# Side-chain swaps in a nanobody against a DUF1499 protein

Our target is a DUF1499 domain-containing protein from a Nitrospirales bacterium.

Target sequence: MKAKTSFHDALPPCPDRPNCVSSQATDSSHFIEPIQFPGSPADAWAVLKFALQSLPRTRVIEESGWYLRAEVKSRVFGFIDDVEFLLDVQKGVIHVRSASRIGYGDLGVNRNRIEHVRKMFR

Starting nanobody, numbered sequentially along the chain: QVQLQESGGGLVQAGGSLRLSCAASGSTSSIILMGWYRQAPGKQRELVAAILRNGRTIYANSVKGRFTISRDNAANTVYLQMNSLKPEDTAVYYCNVAVLISEPTLKDYWGQGTQVTVSS

In silico complex, binder last:
Amino acid sequence: MKAKTSFHDALPPCPDRPNCVSSQATDSSHFIEPIQFPGSPADAWAVLKFALQSLPRTRVIEESGWYLRAEVKSRVFGFIDDVEFLLDVQKGVIHVRSASRIGYGDLGVNRNRIEHVRKMFR
Amino acid sequence: QVQLQESGGGLVQAGGSLRLSCAASGSTSSIILMGWYRQAPGKQRELVAAILRNGRTIYANSVKGRFTISRDNAANTVYLQMNSLKPEDTAVYYCNVAVLISEPTLKDYWGQGTQVTVSS
């Protein structure tokens, strides 16, 4: 079976490295605001999926309920970042996490990626 | 089930214009987003523009100010007016609609694609 049924009520925590941002992080160095969206959760989810097609070298690898995970490859060396989204219907936001799998720093790439996606919801 | 019929592609010189259209038929009452993607040879498919059921529009930065998306709700047809075309706009353009099946489940339908070629 290729498809998985999974339950997600929180995103993974950030590792202790400066190459991860999360809207559920409690420390300021990893924290990034969740995505606010106008309109219904279903409309926001459609916008999110549409926007992810605008991210270079991005492949959605898991989608279940209000959860989505994609892999993003760097242009030159093919390093992989994980980008995750979890829509919280009660709070009306999309929680986000963007993290590099290897290395120590990310030159702000993970934060900039989330800010790029956020612009599609304005 | 939704069926998509695209038209309007072709060959045009740089600086020219084309208008793409995509008509949706079938079970269209739950369409929440209609839009356009494009794919150039050797590149990943990328978004171009979309319009939501409430009329809100989204554009890729590379086309903003040059392309305009619009929708005829009565005809379930989306249009892409492409002005000031550049050679880098050369691609196959695909119509896409997102249909709400049951929250949060969306289903995408795709057109067969129409070639746009911009010569220098």
């Amino acid at each position: 079976m290729k498809a998985k049924t999974s339950f997600h009520d929180a995103l993974p925590p950030c590792p202790d490295r400066p190459n991860c941002v999360s809207s559920q992080a409690t420390d300021s160095s990893h924290f990034i605001e969740p995505i606010q969206f106008p309109g219904s959760p279903a409309d926001a989810w459609a916008v999110l999926k549409f926007a992810l097609q605008s991210l270079p070298r991005t492949r959605v690898i898991e989608e279940s309920g209000w959860y989505l995970r994609a892999e993003v490859k760097s242009r030159v060396f093919g390093f992989i970042d994980d980008v995750e989204f979890l829509l919280d219907v009660q709070k009306g936001v999309i929680h986000v996490r963007s993290a590099s799998r290897i290395g120590y720093g990310d030159l702000g790439v993970n934060r900039n990626r989330i800010e790029h996606v956020r612009k599609m919801f304005r | 089930q939704v069926q998509l019929q695209e038209s309007g592609g072709g060959l045009v010189q740089a600086g020219g214009s084309l208008r793409l259209s995509c008509a949706a038929s079938g079970s269209t009452s739950s369409i929440i987003l209609m839009g356009w993607y494009r794919q150039a040879p050797g590149k990943q498919r990328e978004l171009v523009a979309a319009i939501l059921r409430n009329g809100r529009t989204i554009y890729a930065n590379s086309v903003k100010g040059r392309f305009t998306i619009s929708r005829d709700n009565a005809a379930n047809t989306v249009y892409l007016q492409m002005n000031s075309l550049k050679p880098e706009d050369t691609a196959v353009y695909y119509c896409n609609v997102a249909v709400l099946i049951s929250e949060p489940t969306l289903k995408d339908y795709w057109g067969q694609g129409t070639q746009v070629t911009v010569s220098s």

Every structure and binding effect described here comes from prediction, and none from measurement.

## L33→K

We begin in the binder's CDR1 with L33→K, which is predicted to be severely deleterious. The leucine rests against A46 and F50 on a target helix, whereas the mutant finds no reliable binding position. Presumably this nonpolar patch has no way to accommodate a charge. The starting design remains our baseline.

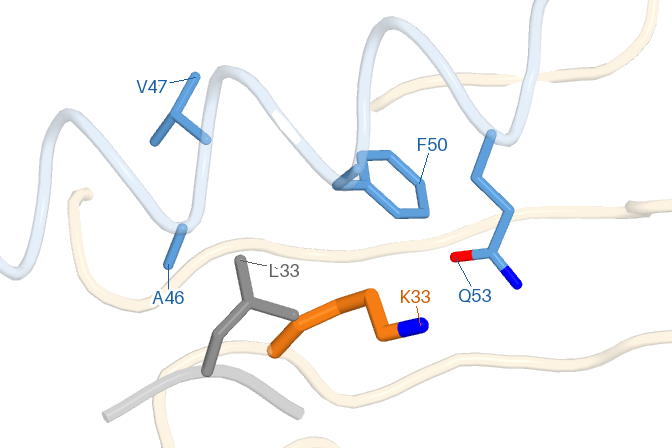
L33→K near target A46, V47, F50 and Q53, with the old side chain gray, the new one orange and target residues blue. Throughout, dashed lines are the polar contacts of just the one model drawn; the text counts only contacts that most of the models share.

## I32→V and L33→P

With I32→V and L33→P together, computed binding goes down sharply. Both original CDR1 residues touch target A46, and the mutant cannot be placed with confidence. Valine shortens a side chain while proline constrains the backbone, but we cannot divide the blame. Neither swap is kept.

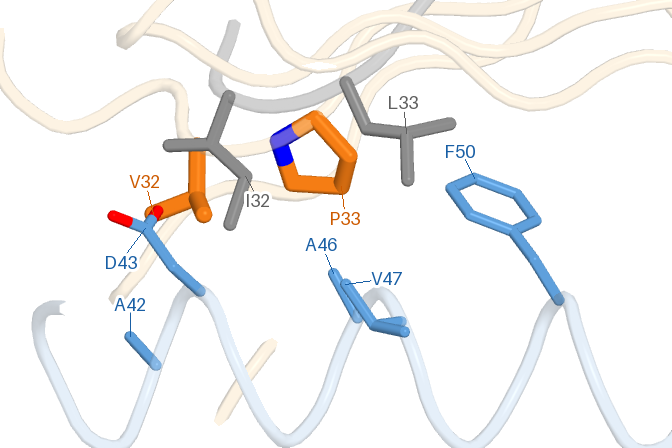
I32→V and L33→P beside target A42, D43, A46, V47 and F50.

## L33→R and Y59→G

Pairing L33→R with Y59→G in CDR2 is predicted to be highly damaging, so the baseline stands. Again, no dependable complex emerges. Arginine brings a charge to target A46 and F50, as lysine did, although losing the tyrosine, which only grazes target M120, may also matter.

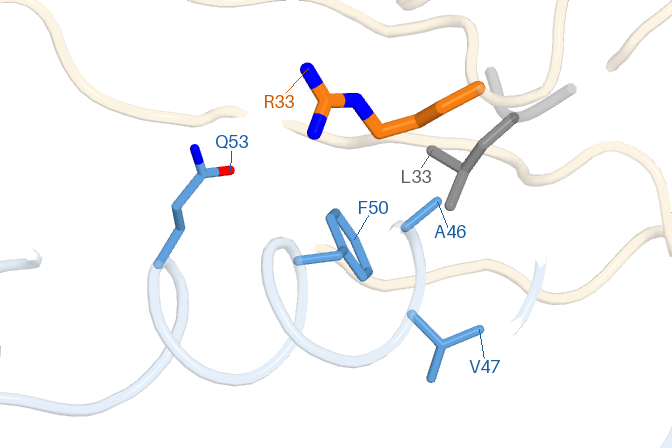
L33→R with target A46, V47, F50 and Q53.

## S29→F and Y59→F

The combination of S29→F in CDR1 and Y59→F is expected to enhance affinity, and it becomes the baseline. Neither phenylalanine holds a steady contact with the target, so any effect seems indirect, and we cannot credit either alone.

Elsewhere, binder I32 gains contact with target D43, binder L33 reaches target V47, and framework Y37 hydrogen-bonds to the backbone of target F50. Binder I58 loses its contact with that same F50.

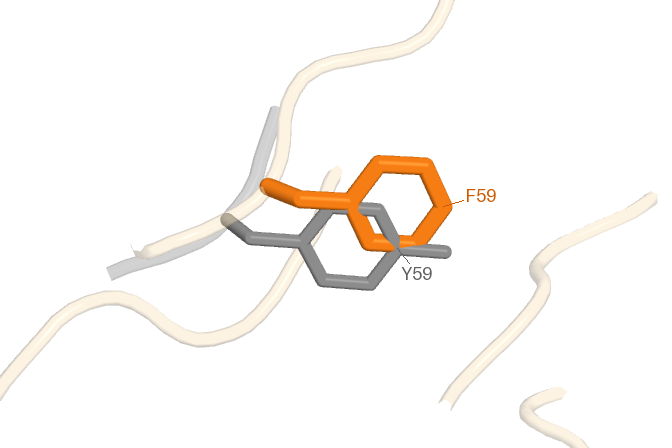
Y59→F, with no target residue close enough to be drawn.

## D108→N

Moving to CDR3, D108→N is predicted to be beneficial. The aspartate hydrogen-bonds to target Q53, while the asparagine only brushes target K49 and Q53. The swap removes a negative charge at almost constant size, but the contacts do not explain the gain. We carry N108 forward.

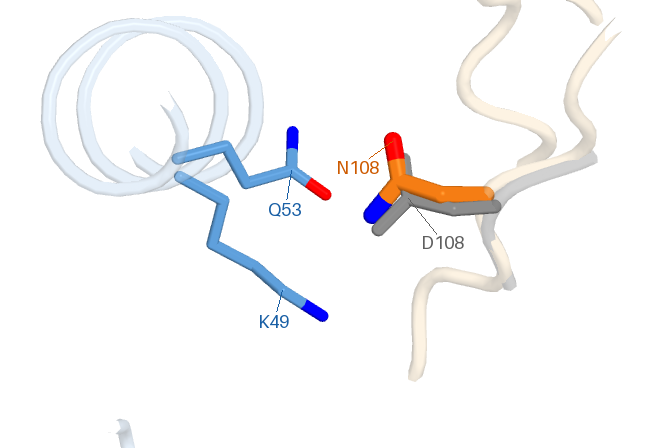
D108→N next to target K49 and Q53.

## A98→F

Computed binding goes up with A98→F, also in CDR3. Alanine scarcely reaches target A46, but the phenylalanine lies against target K49, F50 and Q53. Binder N96 and N108 also gain hydrogen bonds to target Q53.

The ring probably fills space that alanine leaves empty, meeting both an aromatic neighbor and the hydrocarbon stem of a lysine. F98 joins the baseline.

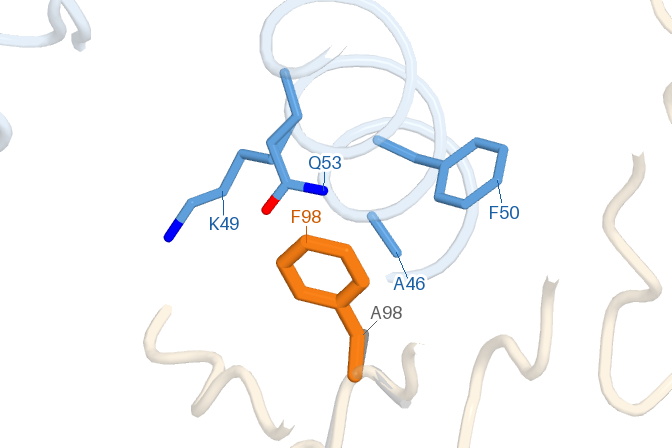
A98→F among target A46, K49, F50 and Q53.

## R53→S and N54→S

In CDR2, R53→S with N54→S is predicted to be advantageous. That comes despite losing the arginine's salt bridge to target D43. Binder S53 has no steady partner, and binder S54 skims D43 much as the asparagine did.

Binder L52 now touches target D43, framework L47 meets target M120, and framework R45 hydrogen-bonds to the backbone of target Q53. Meanwhile, binder I32 leaves target A46 and binder N96 loses its bond to target Q53. Smaller side chains may let the nanobody settle differently, though their separate effects are unknown. Both serines enter the baseline.

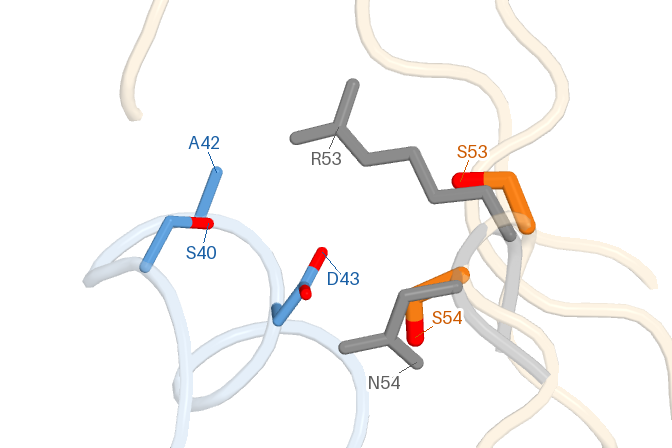
R53→S and N54→S near target S40, A42 and D43.

## L106→I and N108→V

Together, the CDR3 swaps L106→I and N108→V are expected to reduce affinity. Isoleucine keeps the leucine's contacts with target W45 and A46 and adds a backbone hydrogen bond to target K49. Valine, however, cannot reproduce the asparagine's hydrogen bond to target Q53, and binder L47 loses target M120. Either swap could be responsible, and we keep neither.

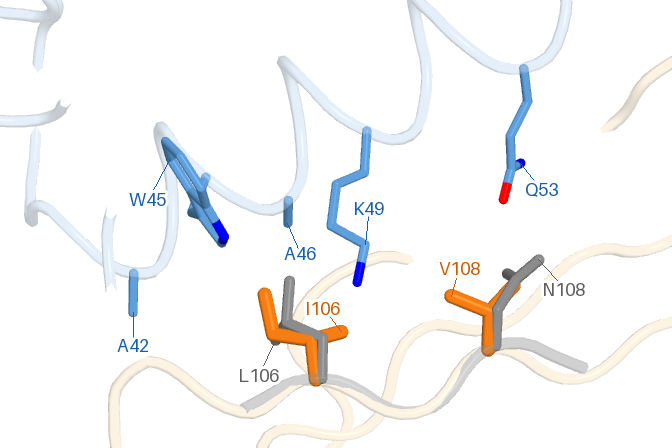
L106→I and N108→V with target A42, W45, A46, K49 and Q53.

## N96→I

At the base of CDR3, N96→I is predicted to be deleterious. The asparagine lightly touches target F50 and Q53. Isoleucine makes firmer contact with F50, but binder Y37 and N108 both lose their hydrogen bonds to target Q53. The added nonpolar contact seems to come at the expense of a polar network, and the baseline is unchanged.

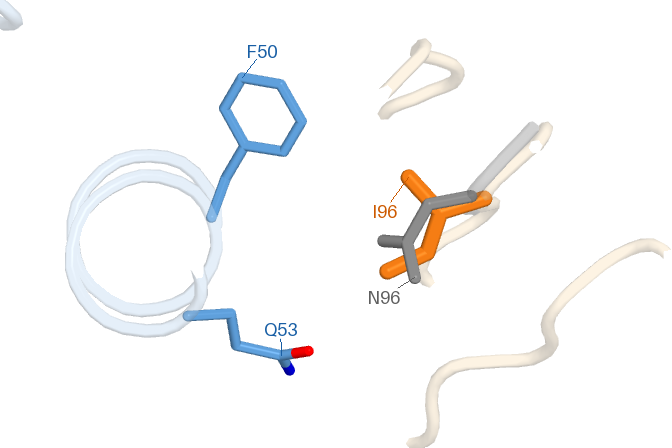
N96→I beside target F50 and Q53.

## N96→L

With N96→L, computed binding goes down steeply. Leucine also leans on target F50, and the same hydrogen bonds to target Q53 disappear. Binder L33 additionally loses target V47. Since both hydrophobic replacements disturb the bonding around Q53, we infer that this spot suits a small polar residue. N96 stays.

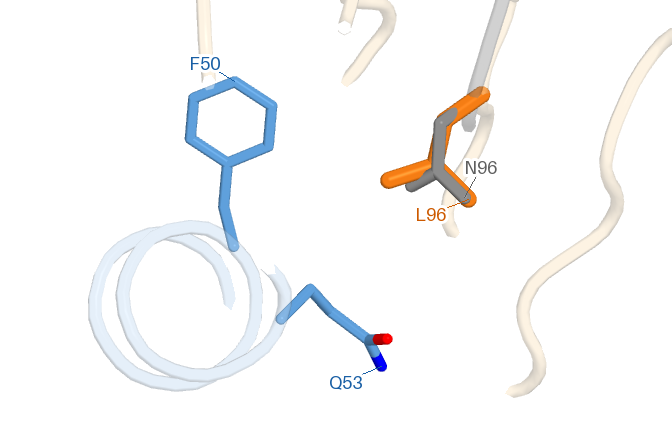
N96→L beside target F50 and Q53.

## L106→I

On its own, L106→I is predicted to be damaging. The isoleucine retains target W45 and A46, adds target A42, and makes the backbone hydrogen bond to target K49. Yet binder I32 and L52 lose target D43, and binder L47 loses target M120.

Branching nearer the backbone may nudge the rest of the interface. This swap incurs a predicted cost even without N108→V, so the baseline keeps leucine.

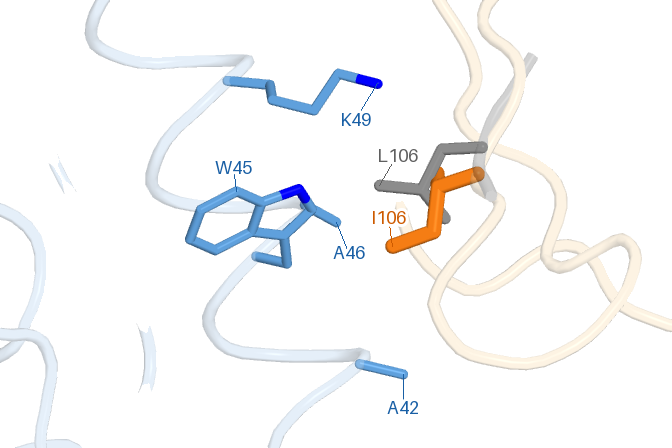
L106→I with target A42, W45, A46 and K49.

## P104→L

The CDR3 swap P104→L is expected to reduce affinity greatly. Proline nestles against G65 and W66 in a target loop, while leucine holds only W66. Binder L100 and E103 also come away from target A42. Proline's rigid ring probably shapes CDR3 so that its neighbors reach their partners, and we retain it.

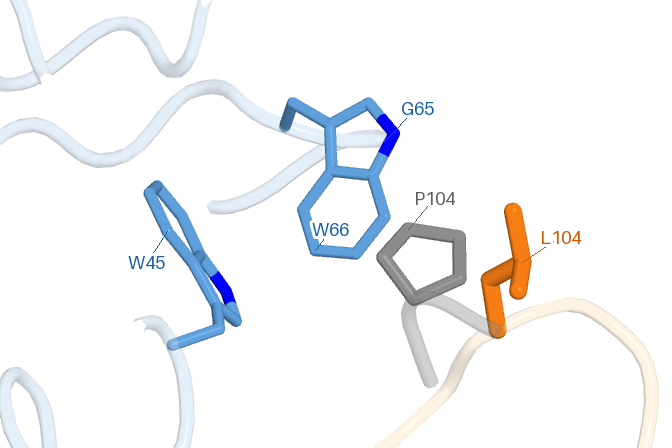
P104→L near target W45, G65 and W66.

## L33→V

Back in CDR1, L33→V is predicted to be strongly deleterious. Valine still touches target A46 and F50 but loses V47. Binder I32 also loses target A42, and binder R45 gives up its bond to the backbone of target Q53. Being nonpolar is apparently insufficient here, and leucine's reach seems to matter too. The baseline holds.

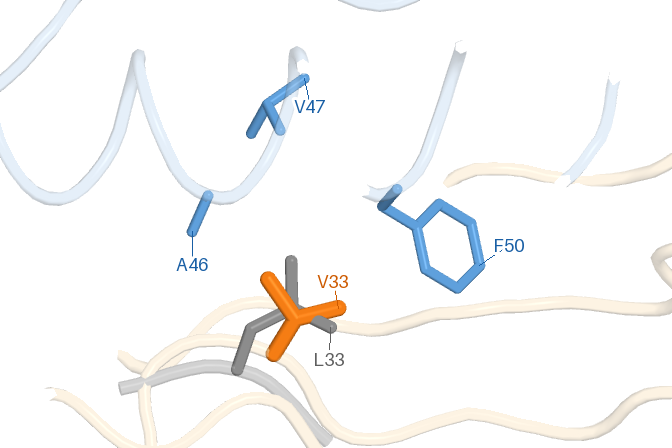
L33→V against target A46, V47 and F50.

## L33→R and P104→F

Computed binding goes down drastically when L33→R accompanies P104→F. The nanobody adopts a different pose, in which the arginine keeps only target F50 of the leucine's partners. The phenylalanine abandons target G65 and W66 for target V109 and a backbone hydrogen bond to target H116. Both positions are already sensitive to single swaps, so either could drive the move. We discard the pair.

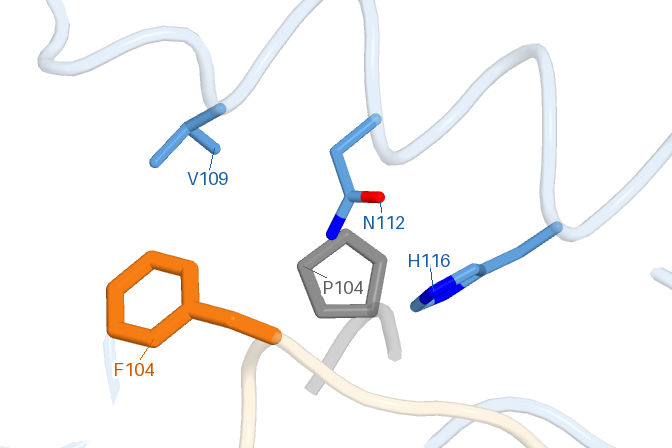
P104→F with target V109, N112 and H116, the old binder laid onto the new pose.

## F98→E

F98→E is predicted to be very damaging. The ring's contacts with target K49 and F50 vanish, and the glutamate touches target A46 instead. Binder L33 loses target V47, and binder L47 loses target M120. We might imagine glutamate pairing with the target lysine, but no salt bridge appears. The site seems to prefer a broad nonpolar surface, so F98 remains.

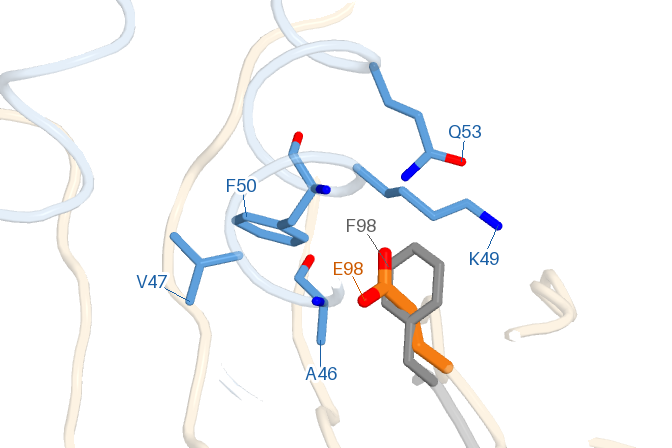
F98→E among target A46, V47, K49, F50 and Q53.

## F98→G and E103→D

Combining F98→G with E103→D is expected to reduce affinity severely, and the baseline stays. This mutant has no trustworthy docked position. Glycine removes the ring that meets target K49 and F50, while aspartate shortens a side chain that touches target A42 and W66. Losing the ring is a plausible cause, but E103→D is untested alone.

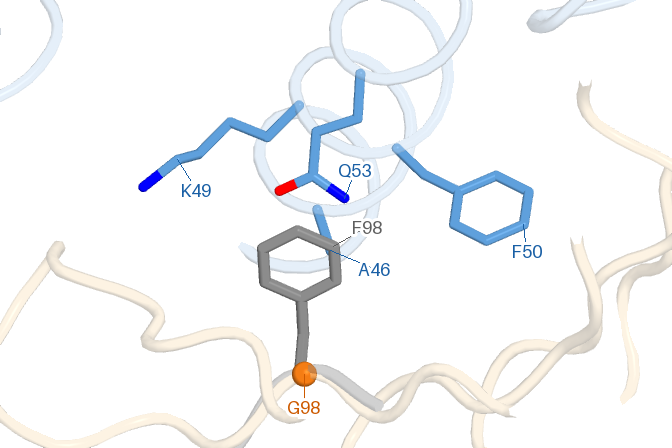
F98→G with target A46, K49, F50 and Q53, the mutant laid onto the earlier design's pose.

## I58→K

In CDR2, I58→K is predicted to be markedly deleterious. Isoleucine sits against target V47. Lysine instead reaches target M120 and hydrogen-bonds to the backbone of target M120 and R122, while binder R56 loses its own bond to M120. The lysine appears to compete with its neighbor and leave V47 less covered, so we keep isoleucine.

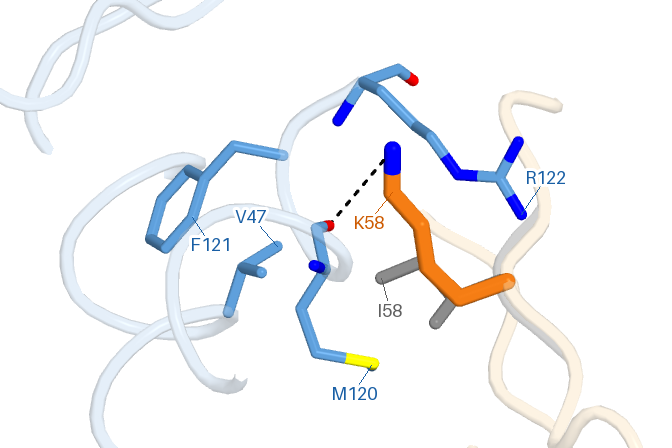
I58→K near target V47, M120, F121 and R122.

## L33→Y and G35→T

With the CDR1 swaps L33→Y and G35→T, computed binding goes down a long way. The pose shifts, and tyrosine meets target A42 and A46, giving up the leucine's hold on V47 and F50. Threonine presses on target F50, which glycine hardly reaches, while binder Y37 loses both its contact and its hydrogen bond with that residue. The added bulk may crowd F50, though neither swap is isolated. Neither is carried forward.

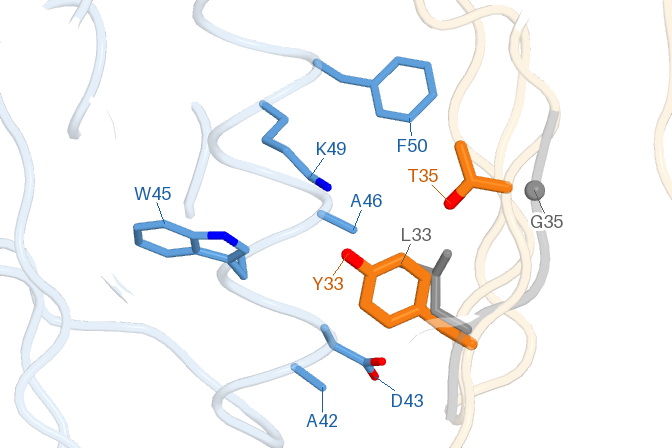
L33→Y and G35→T with target A42, D43, W45, A46, K49 and F50, the old binder laid onto the new pose.

## The resulting design

The best design overall carries S29→F, R53→S, N54→S, Y59→F, A98→F and D108→N. Its predicted binding is far better than that of the starting nanobody, and its interface is modelled with confidence.

Final sequence: QVQLQESGGGLVQAGGSLRLSCAASGSTFSIILMGWYRQAPGKQRELVAAILSSGRTIFANSVKGRFTISRDNAANTVYLQMNSLKPEDTAVYYCNVFVLISEPTLKNYWGQGTQVTVSS

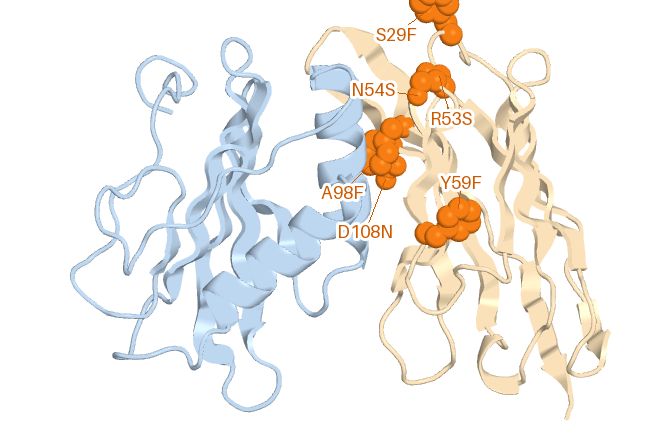
The whole final complex, with the target pale blue, the binder pale orange and side chains that differ from the start shown as orange spheres.

## What this target wants from a binder

The predictions favor close nonpolar coverage of the target helix around A46, V47 and F50. That means leucine at binder position 33, an aromatic ring at 98 and isoleucine at 58, supported by binder Y37, L47, A50 and L52. In CDR3, they favor proline at 104 against target G65 and W66, and leucine at 106 against target W45 and A46.

Around target Q53, the preference is for polar partners: binder Y37 and N108 bond to it, binder R45 reaches its backbone, and asparagine at 96 appears to preserve the arrangement. The salt bridge to target D43 looks dispensable, at least with serines at binder positions 53 and 54. The phenylalanines at 29 and 59 are favored as a pair, without steady contacts of their own.

The predictions argue against charges at binder positions 33, 58 and 98, hydrophobic replacements at 96, and even conservative swaps such as L33→V or L106→I. They also caution against valuing a new contact in isolation, because several mutants gain one locally while losing established contacts elsewhere.